The starting design is a 66-residue helical minibinder directed at a type I restriction enzyme R protein N-terminal domain-containing protein from unclassified Desulfobacteraceae. No laboratory measurement is involved: structures and outcomes are all computed predictions.

Target sequence: MINDFITGKEIPEIGPEANRQAVEQLLVNEKGYAKQDVEVDAEIKMTVGAIPYLSRIDLVVSVRGTRFMAIKCAAGSLGSWAREIIAAARLIDSYQIPLAVVSDGRNAAVFDVVSGKKIGDGLDSIPSKSQAEKMLKETRLQPFPKDRLEREKLIFSSYDSMNINRRII

Starting binder sequence: NKEIIKFLREARGKSEKEKIKLGKKYYEKIKNKKYSPKFKQFVTTIALFIDDYDDDDLDRFIKYLQ

Co-folded model of the target and the binder:
Amino acid sequence: MINDFITGKEIPEIGPEANRQAVEQLLVNEKGYAKQDVEVDAEIKMTVGAIPYLSRIDLVVSVRGTRFMAIKCAAGSLGSWAREIIAAARLIDSYQIPLAVVSDGRNAAVFDVVSGKKIGDGLDSIPSKSQAEKMLKETRLQPFPKDRLEREKLIFSSYDSMNINRRII
Amino acid sequence: NKEIIKFLREARGKSEKEKIKLGKKYYEKIKNKKYSPKFKQFVTTIALFIDDYDDDDLDRFIKYLQ
Repeated sequence: MINDFITGKEIPEIGPEANRQAVEQLLVNEKGYAKQDVEVDAEIKMTVGAIPYLSRIDLVVSVRGTRFMAIKCAAGSLGSWAREIIAAARLIDSYQIPLAVVSDGRNAAVFDVVSGKKIGDGLDSIPSKSQAEKMLKETRLQPFPKDRLEREKLIFSSYDSMNINRRII
Repeated sequence: NKEIIKFLREARGKSEKEKIKLGKKYYEKIKNKKYSPKFKQFVTTIALFIDDYDDDDLDRFIKYLQ
């Protein structure tokens, strides 16, 4: 058991949890975010083809009260998580969260959620709070397109099933 | 799970067009099979949208299903 750096709650030290703690510390100690800017285990609730899904994003970072960045705190190849975190970022809220990040605390990949394109490599590519504020002013927050929504939900659910997340079905 | 694993291995390394053809063929094999609703949705998604997944994704699915 360890204490989560953001919430102060005791959590099991299993899987990539050490990686998540490293990312949390980076966000607060190096990138200028406050702990209050970071949601840990942000819930995703949705219905996919009449089947309810409950899942979580490892970290969601807000700037001035607006969710700006969704983060998968991964182990192994960072590229293998990209499609999943992009889908989660598109689906978690009423609008597409602008950035998706995959990081193990030592490396990172940053993606533009709307386009799905990689826009950065390395921990330095994760925007600071001041950089994120500037980016958000230039960003138009839009919902995920209705005509693609069910397909995106189905894609997300395929990845979510592999993550062995708990579900009531 | 043997059939879906075989499909996933066959799809590895294929172009998007080849994957779409393979997925359609596999869907015809499974569309009338009896599965739990969640597993039916999972295998149907993989079959019909196989072109949305890269080889790393396919390898993750194979590992998960074994």

The binder lays helices 3 and 4 and their connecting loop across the target helix running from Arg151 to Met162. Binder Arg60 also reaches target Ser80, Trp81 and Glu84. Each mutant alters the binder and is compared with the parent, the best design up to that point.

## Mutant 1: Thr45Ser

Thr45, in helix 3, packs against target Leu154 and Ile155. It would seem from the modelling that Thr45Ser leaves affinity lower. Serine hydrogen-bonds to the Leu154 backbone but loses Ile155, suggesting that threonine's methyl group helps cover this nonpolar patch.

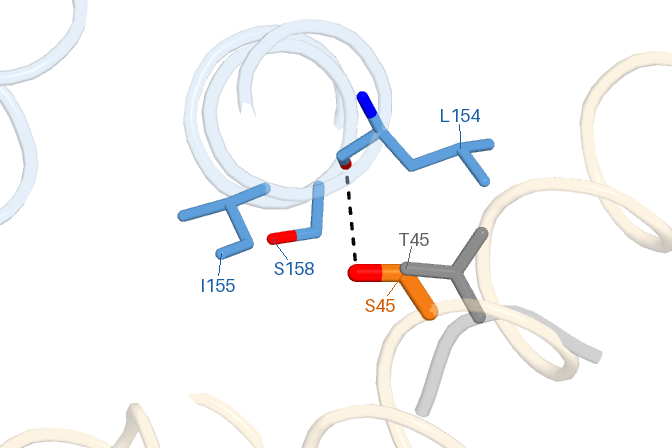
Thr45Ser beside target Leu154, Ile155 and Ser158, with the old side chain gray, the new one orange and target residues blue. Dashes in these pictures mark polar contacts in a single prediction; only those that persist from model to model count as bonds in the text.

## Mutant 2: Asp57Met

Asp57, in helix 4, touches and hydrogen-bonds to target Tyr159. In our computational screen, Asp57Met is predicted to weaken binding. Methionine contacts target Tyr159 and Met162 without the hydrogen bond, and may be too long for the space.

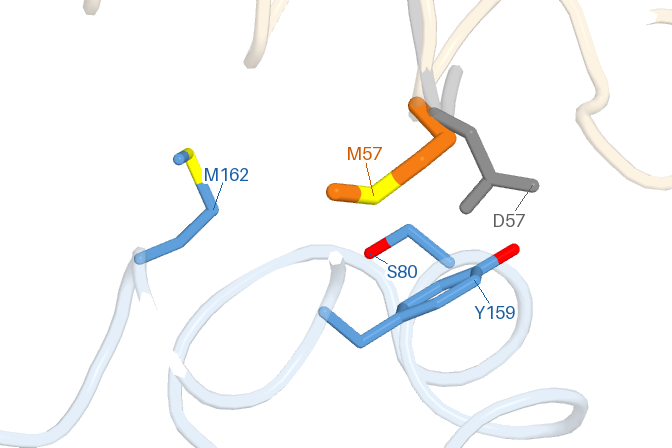
Asp57Met with target Ser80, Tyr159 and Met162.

## Mutant 3: Ile46Tyr

Ile46, in helix 3, has no persistent target contact. The Ile46Tyr variant probably binds much less strongly, according to the prediction. No reliable pose emerges; the large ring may disturb the binder's own packing.

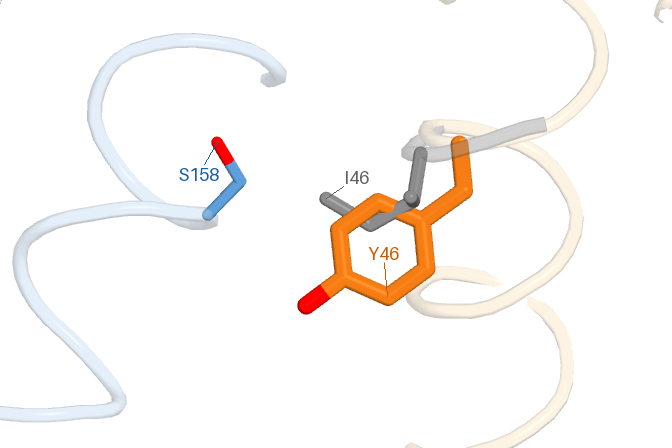
Ile46Tyr near target Ser158.

## Mutant 4: Asp51Asn

Loop residue Asp51 forms a salt bridge with target Arg151. In the Asp51Asn variant, the binder's predicted hold is stronger, and this becomes the parent. Asparagine makes no lasting contact, while binder Arg60 gains packing against target Ser80. Removing a charge may ease repulsion within the aspartate-rich loop.

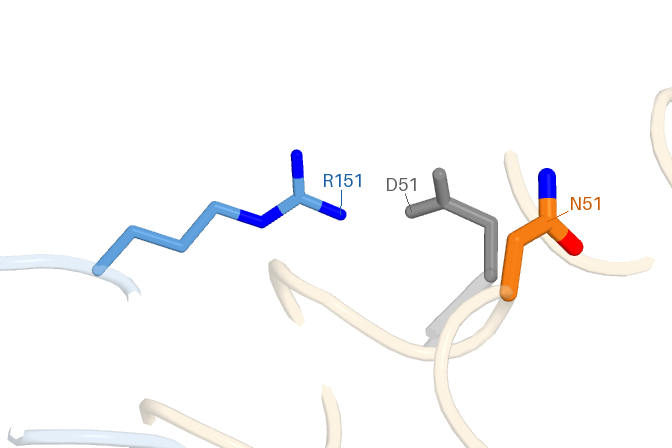
Asp51Asn with target Arg151.

## Mutant 5: Lys38Met, Thr45Leu, Asp57Tyr

Lys38, in helix 3, rests on target Ile51 and Tyr53, Thr45 on target Leu154, and Asp57 on target Tyr159. Together, the mutations would seem to leave computed affinity far lower. The complex cannot be placed with confidence. Extra bulk at 45 and 57 is a possible cause, though neither substitution is isolated.

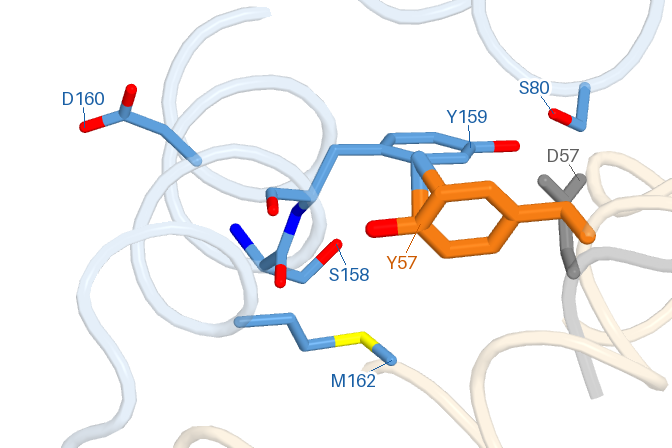
Asp57Tyr with target Ser80, Ser158, Tyr159 and Met162.

## Mutant 6: Ser36Gly, Phe49Val, Tyr53Ile

Loop residue Ser36 lacks regular target contact, and Phe49, in helix 3, lies against target Arg151 and Leu154. Binder Tyr53, in the loop, packs on target Tyr159 and hydrogen-bonds to Ser158. Our screen predicts that this combination greatly weakens binding. Val49 keeps its neighbors and adds target Ile155, but Ile53 only grazes Tyr159, and binder Gln41 loses contacts. Losing the aromatic rings may be responsible, although the effects cannot be separated.

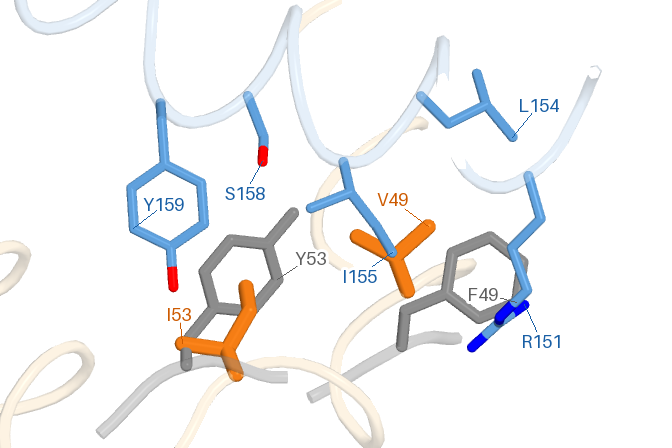
Phe49Val and Tyr53Ile with target Arg151, Leu154, Ile155, Ser158 and Tyr159.

## Mutant 7: Lys38Leu

Lys38 contacts target Ile51 and Tyr53. The Lys38Leu variant is expected to bind less strongly. Leucine retains only Ile51, and binder Gln41 lets go of both target residues, so lysine's reach may support this edge of the interface.

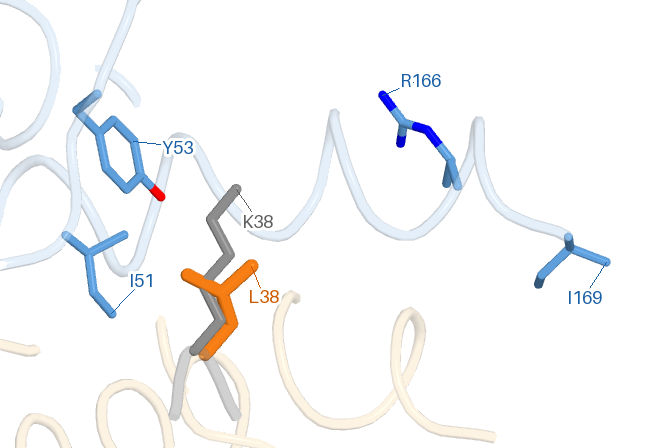
Lys38Leu with target Ile51, Tyr53, Arg166 and Ile169.

## Mutant 8: Phe42Tyr

Phe42, in helix 3, sits against target Ser158 and Ser161. With Phe42Tyr, the binder's modelled hold is weaker. The ring keeps both contacts, but binder Gln41 loses its hydrogen bond to target Tyr53, and binder Asp52 its salt bridge to target Arg83. The hydroxyl finds no partner and may shift the binder.

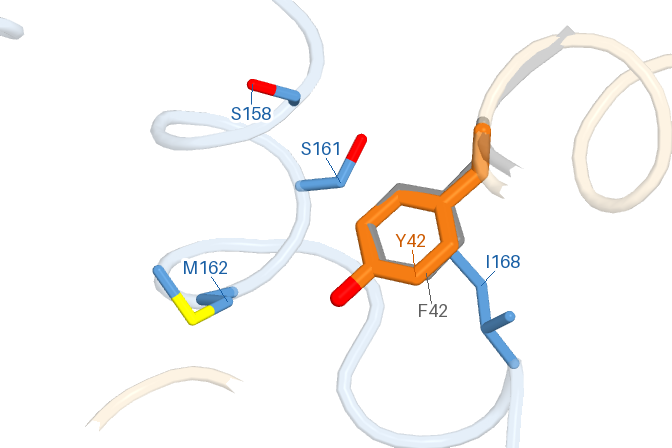
Phe42Tyr with target Ser158, Ser161, Met162 and Ile168.

## Mutant 9: Asp57Gly

Asp57 still hydrogen-bonds to target Tyr159. It would seem that Asp57Gly leaves predicted affinity higher, and it is carried forward. Glycine only brushes Tyr159, but binder Phe39, Tyr53 and Asp56 gain contacts with target Ile168, Ile155 and Gly79, respectively, while Gln41 and Phe42 shed some. Given the methionine result, removing the side chain plausibly lets helix 4 settle more favorably.

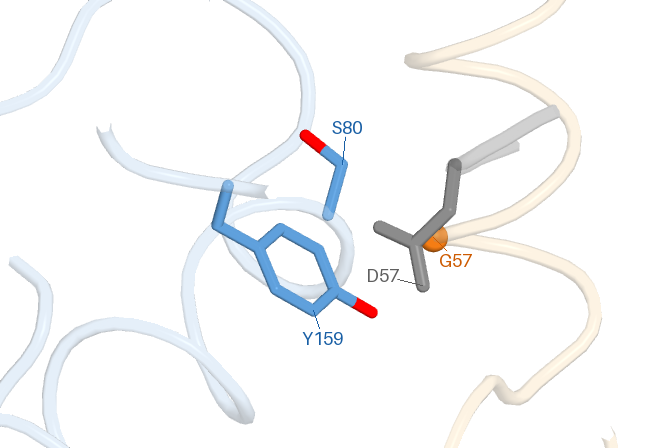
Asp57Gly with target Ser80 and Tyr159.

## Mutant 10: Lys38Gln, Phe42Lys, Asp56Pro

Lys38 now grazes target Ile168, Phe42 contacts target Ser158 and Ile168, and Asp56, in helix 4, meets target Gly79 and Ser80. In our screen, these mutations are predicted to weaken binding. Gln38 makes no steady contact, Pro56 keeps both neighbors, and Lys42 hydrogen-bonds to target Ser161. Binder residues 39 and 42 both leave Ile168, and that lost nonpolar packing may contribute.

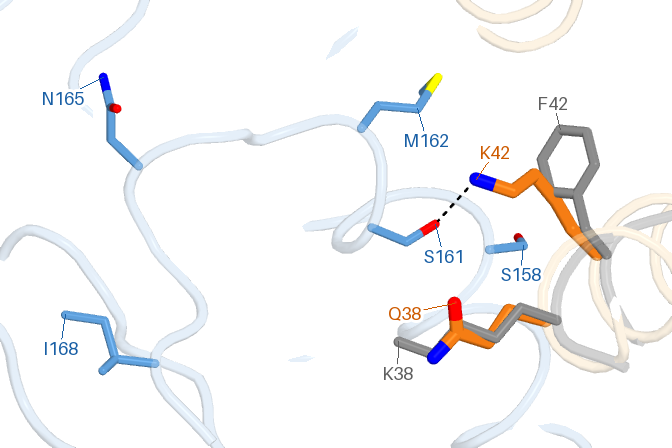
Phe42Lys and Lys38Gln with target Ser158, Ser161, Met162 and Ile168.

## Mutant 11: Asp56Ser

Asp56 lies against target Gly79 and Ser80. The Asp56Ser variant probably binds less strongly, by the same prediction. Serine hydrogen-bonds to the Gly79 backbone, yet binder Phe39 and Phe42 part from target Ile168, suggesting a small shift with a distant cost.

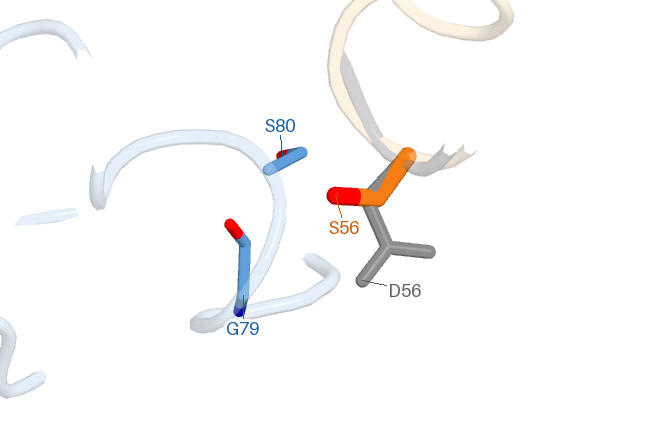
Asp56Ser with target Gly79 and Ser80.

## Mutant 12: Lys38Glu, Arg60Gln, Phe61Tyr

Lys38 skims target Ile168. In helix 4, Arg60 forms a salt bridge with target Glu84 and contacts Ser80, Trp81, Met162 and Asn163, while Phe61 covers target Ser158, Tyr159 and Met162. In this variant, the computed hold is far weaker. No dependable pose results. Glutamine cannot preserve the salt bridge, but any of the mutations could contribute.

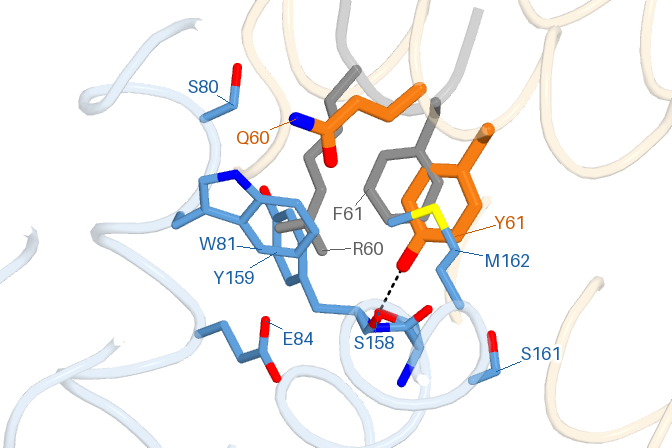
Arg60Gln and Phe61Tyr with target Trp81, Glu84, Ser158, Tyr159 and Met162.

## Mutant 13: Asn1Glu

Asn1, at the binder's N terminus, makes no sustained target contact. Asn1Glu would seem to leave modelled affinity lower. Glutamate makes none either, so the contacts offer no explanation.

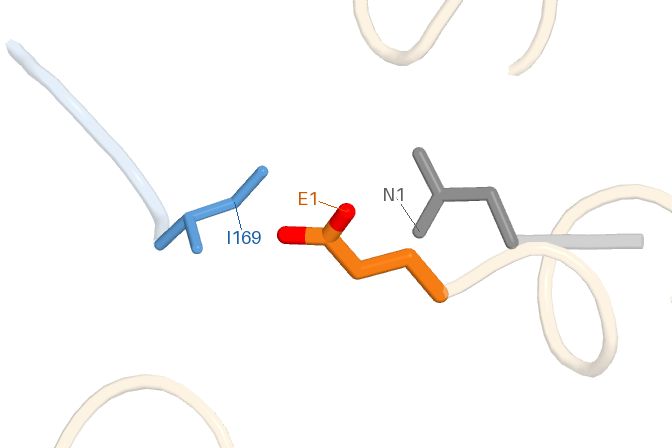
Asn1Glu near target Ile169.

## Mutant 14: Lys38Leu, Thr45Val, Asp52Gly

Lys38 lightly touches target Ile168, and Thr45 packs against target Leu154 and Ile155. Loop residue Asp52 contacts target Ile155 and forms salt bridges with Arg83 and Arg151. Our screen predicts that the combination sharply weakens binding. The binder's placement becomes uncertain. Glycine forfeits the salt bridges, a plausible cause, though Lys38Leu was already unfavorable in an earlier parent.

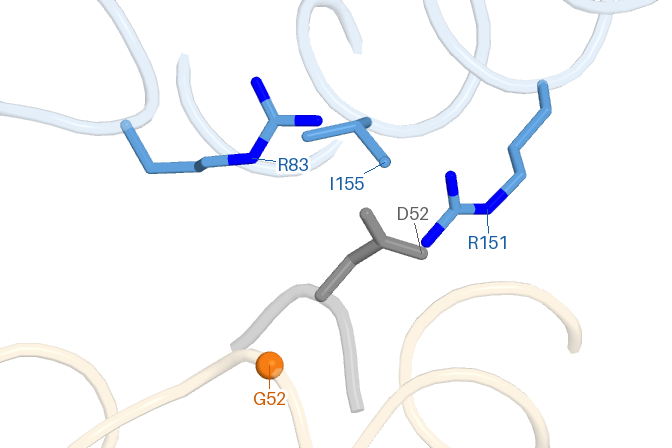
Asp52Gly with target Arg83, Arg151 and Ile155.

## Mutant 15: Glu28Lys

Glu28, in helix 2, lies away from the interface. The Glu28Lys variant is expected to bind about as strongly, and the parent is retained. Lysine is also out of reach, which probably explains the tolerance, although binder Phe39 loses target Ile168.

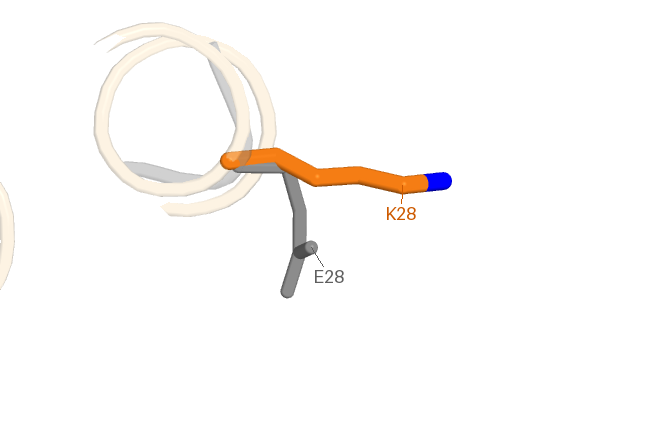
Glu28Lys, with no target residue close enough to draw.

## Mutant 16: Asn1Pro, Tyr53Thr, Arg60Trp

Asn1 has no stable target contact. Binder Tyr53 packs on target Ile155 and Tyr159 and hydrogen-bonds to Ser158, while Arg60 pairs with target Glu84 beside Trp81. In this variant, the predicted hold is much weaker. No trustworthy pose is obtained. Threonine lacks tyrosine's reach and tryptophan lacks arginine's charge, so both may contribute.

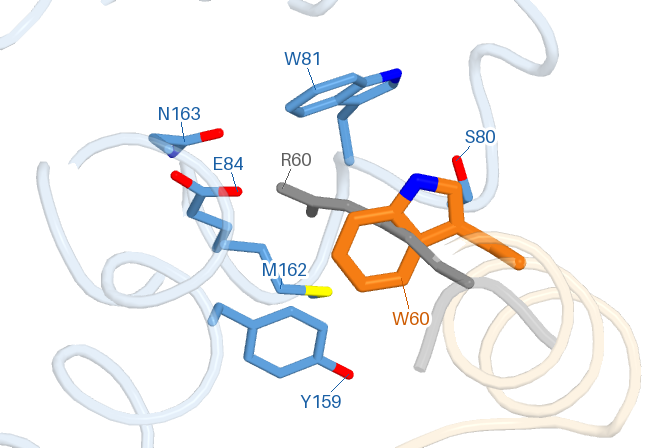
Arg60Trp, laid onto the parent's pose, with target Ser80, Trp81, Glu84 and Met162.

## Mutant 17: Asn1Asp, Glu28Lys, Asp54Met

Asn1 and Glu28 do not engage the target, and loop residue Asp54 just grazes target Tyr159. Together, the mutations would seem to leave computed affinity higher, and all are carried forward. Met54 packs against target Ala82 and Arg83. The backbones of binder Asp52 and Gly57 gain hydrogen bonds to target Arg83 and Tyr159, respectively, although Asp52 nears the like-charged target Glu152 and some Ser80 contacts lapse. With Glu28Lys neutral alone and Asp1 making no contact, the new methionine packing is the likeliest contributor, but it is not isolated.

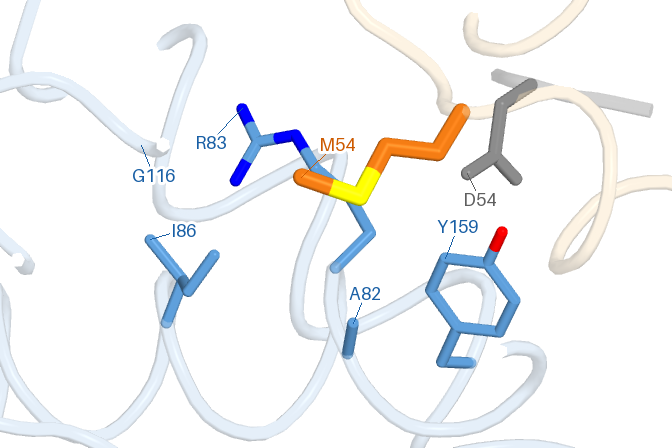
Asp54Met with target Ala82, Arg83, Ile86 and Tyr159.

## Mutant 18: Leu65Val

Leu65, near the end of helix 4, marginally touches target Ile169. In our screen, Leu65Val is predicted to weaken binding greatly. Valine loses that contact, and binder Gly57 and Arg60 lose interactions with target Tyr159. The shorter, β-branched side chain may unsettle the helix.

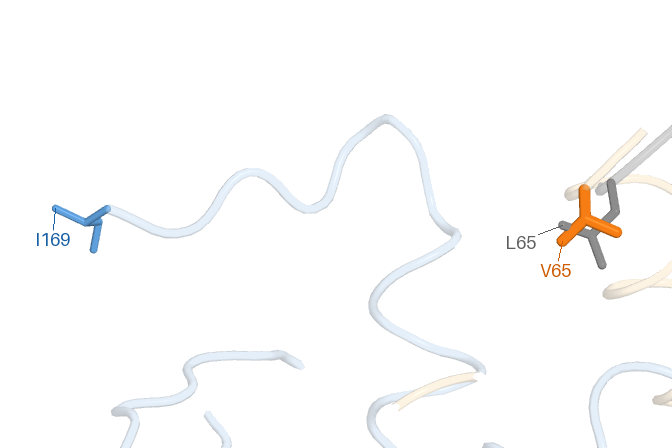
Leu65Val near target Ile169.

## Mutant 19: Phe61Tyr

Phe61 packs against target Ser158, Tyr159 and Met162. The Phe61Tyr variant probably binds far less strongly, the modelling indicates. Tyrosine keeps these contacts and adds hydrogen bonds to Ser158 and the Tyr159 backbone, but binder Gly57 and Arg60 lose their interactions with Tyr159. Accommodating the hydroxyl may displace helix 4.

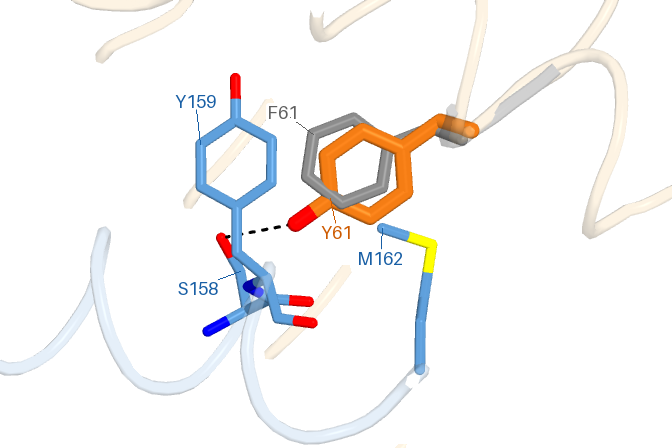
Phe61Tyr with target Ser158, Tyr159 and Met162.

## Final design and target preferences

The best design is mutant 17, carrying Asn1Asp, Glu28Lys, Asp51Asn, Asp54Met and Asp57Gly. Its interface is modelled with confidence, and it is predicted to bind far better than the starting design.

Final binder sequence: DKEIIKFLREARGKSEKEKIKLGKKYYKKIKNKKYSPKFKQFVTTIALFINDYMDDGLDRFIKYLQ

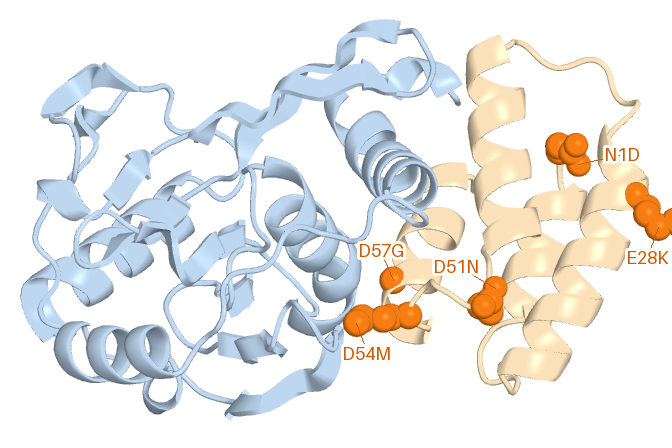
The final complex, with the target pale blue, the binder pale orange and side chains that differ from the start as orange spheres.

The predictions favor close, largely aromatic cover of the target surface from Leu154 to Met162, supplied by binder Phe42, Thr45, Phe49, Tyr53 and Phe61, with Phe39 and Tyr64 reaching target Ile168. Alongside this, they favor an acid at binder position 52 for target Arg83 and Arg151, and arginine at 60 for target Glu84. The evidence for positions 49, 52, 53 and 60 comes from contacts and combined mutants only. Elsewhere in the binder, they prefer neutral asparagine at 51, glycine at 57 against target Tyr159, and probably methionine at 54 against target Ala82 and Arg83.

They disfavor tyrosine at 42, 46 or 61, long side chains at 57, and shortening Thr45 or Leu65. A new hydrogen bond is a poor guide here: Ser45, Ser56 and Tyr61 each add hydrogen bonding while losing packing, and each is predicted to weaken binding.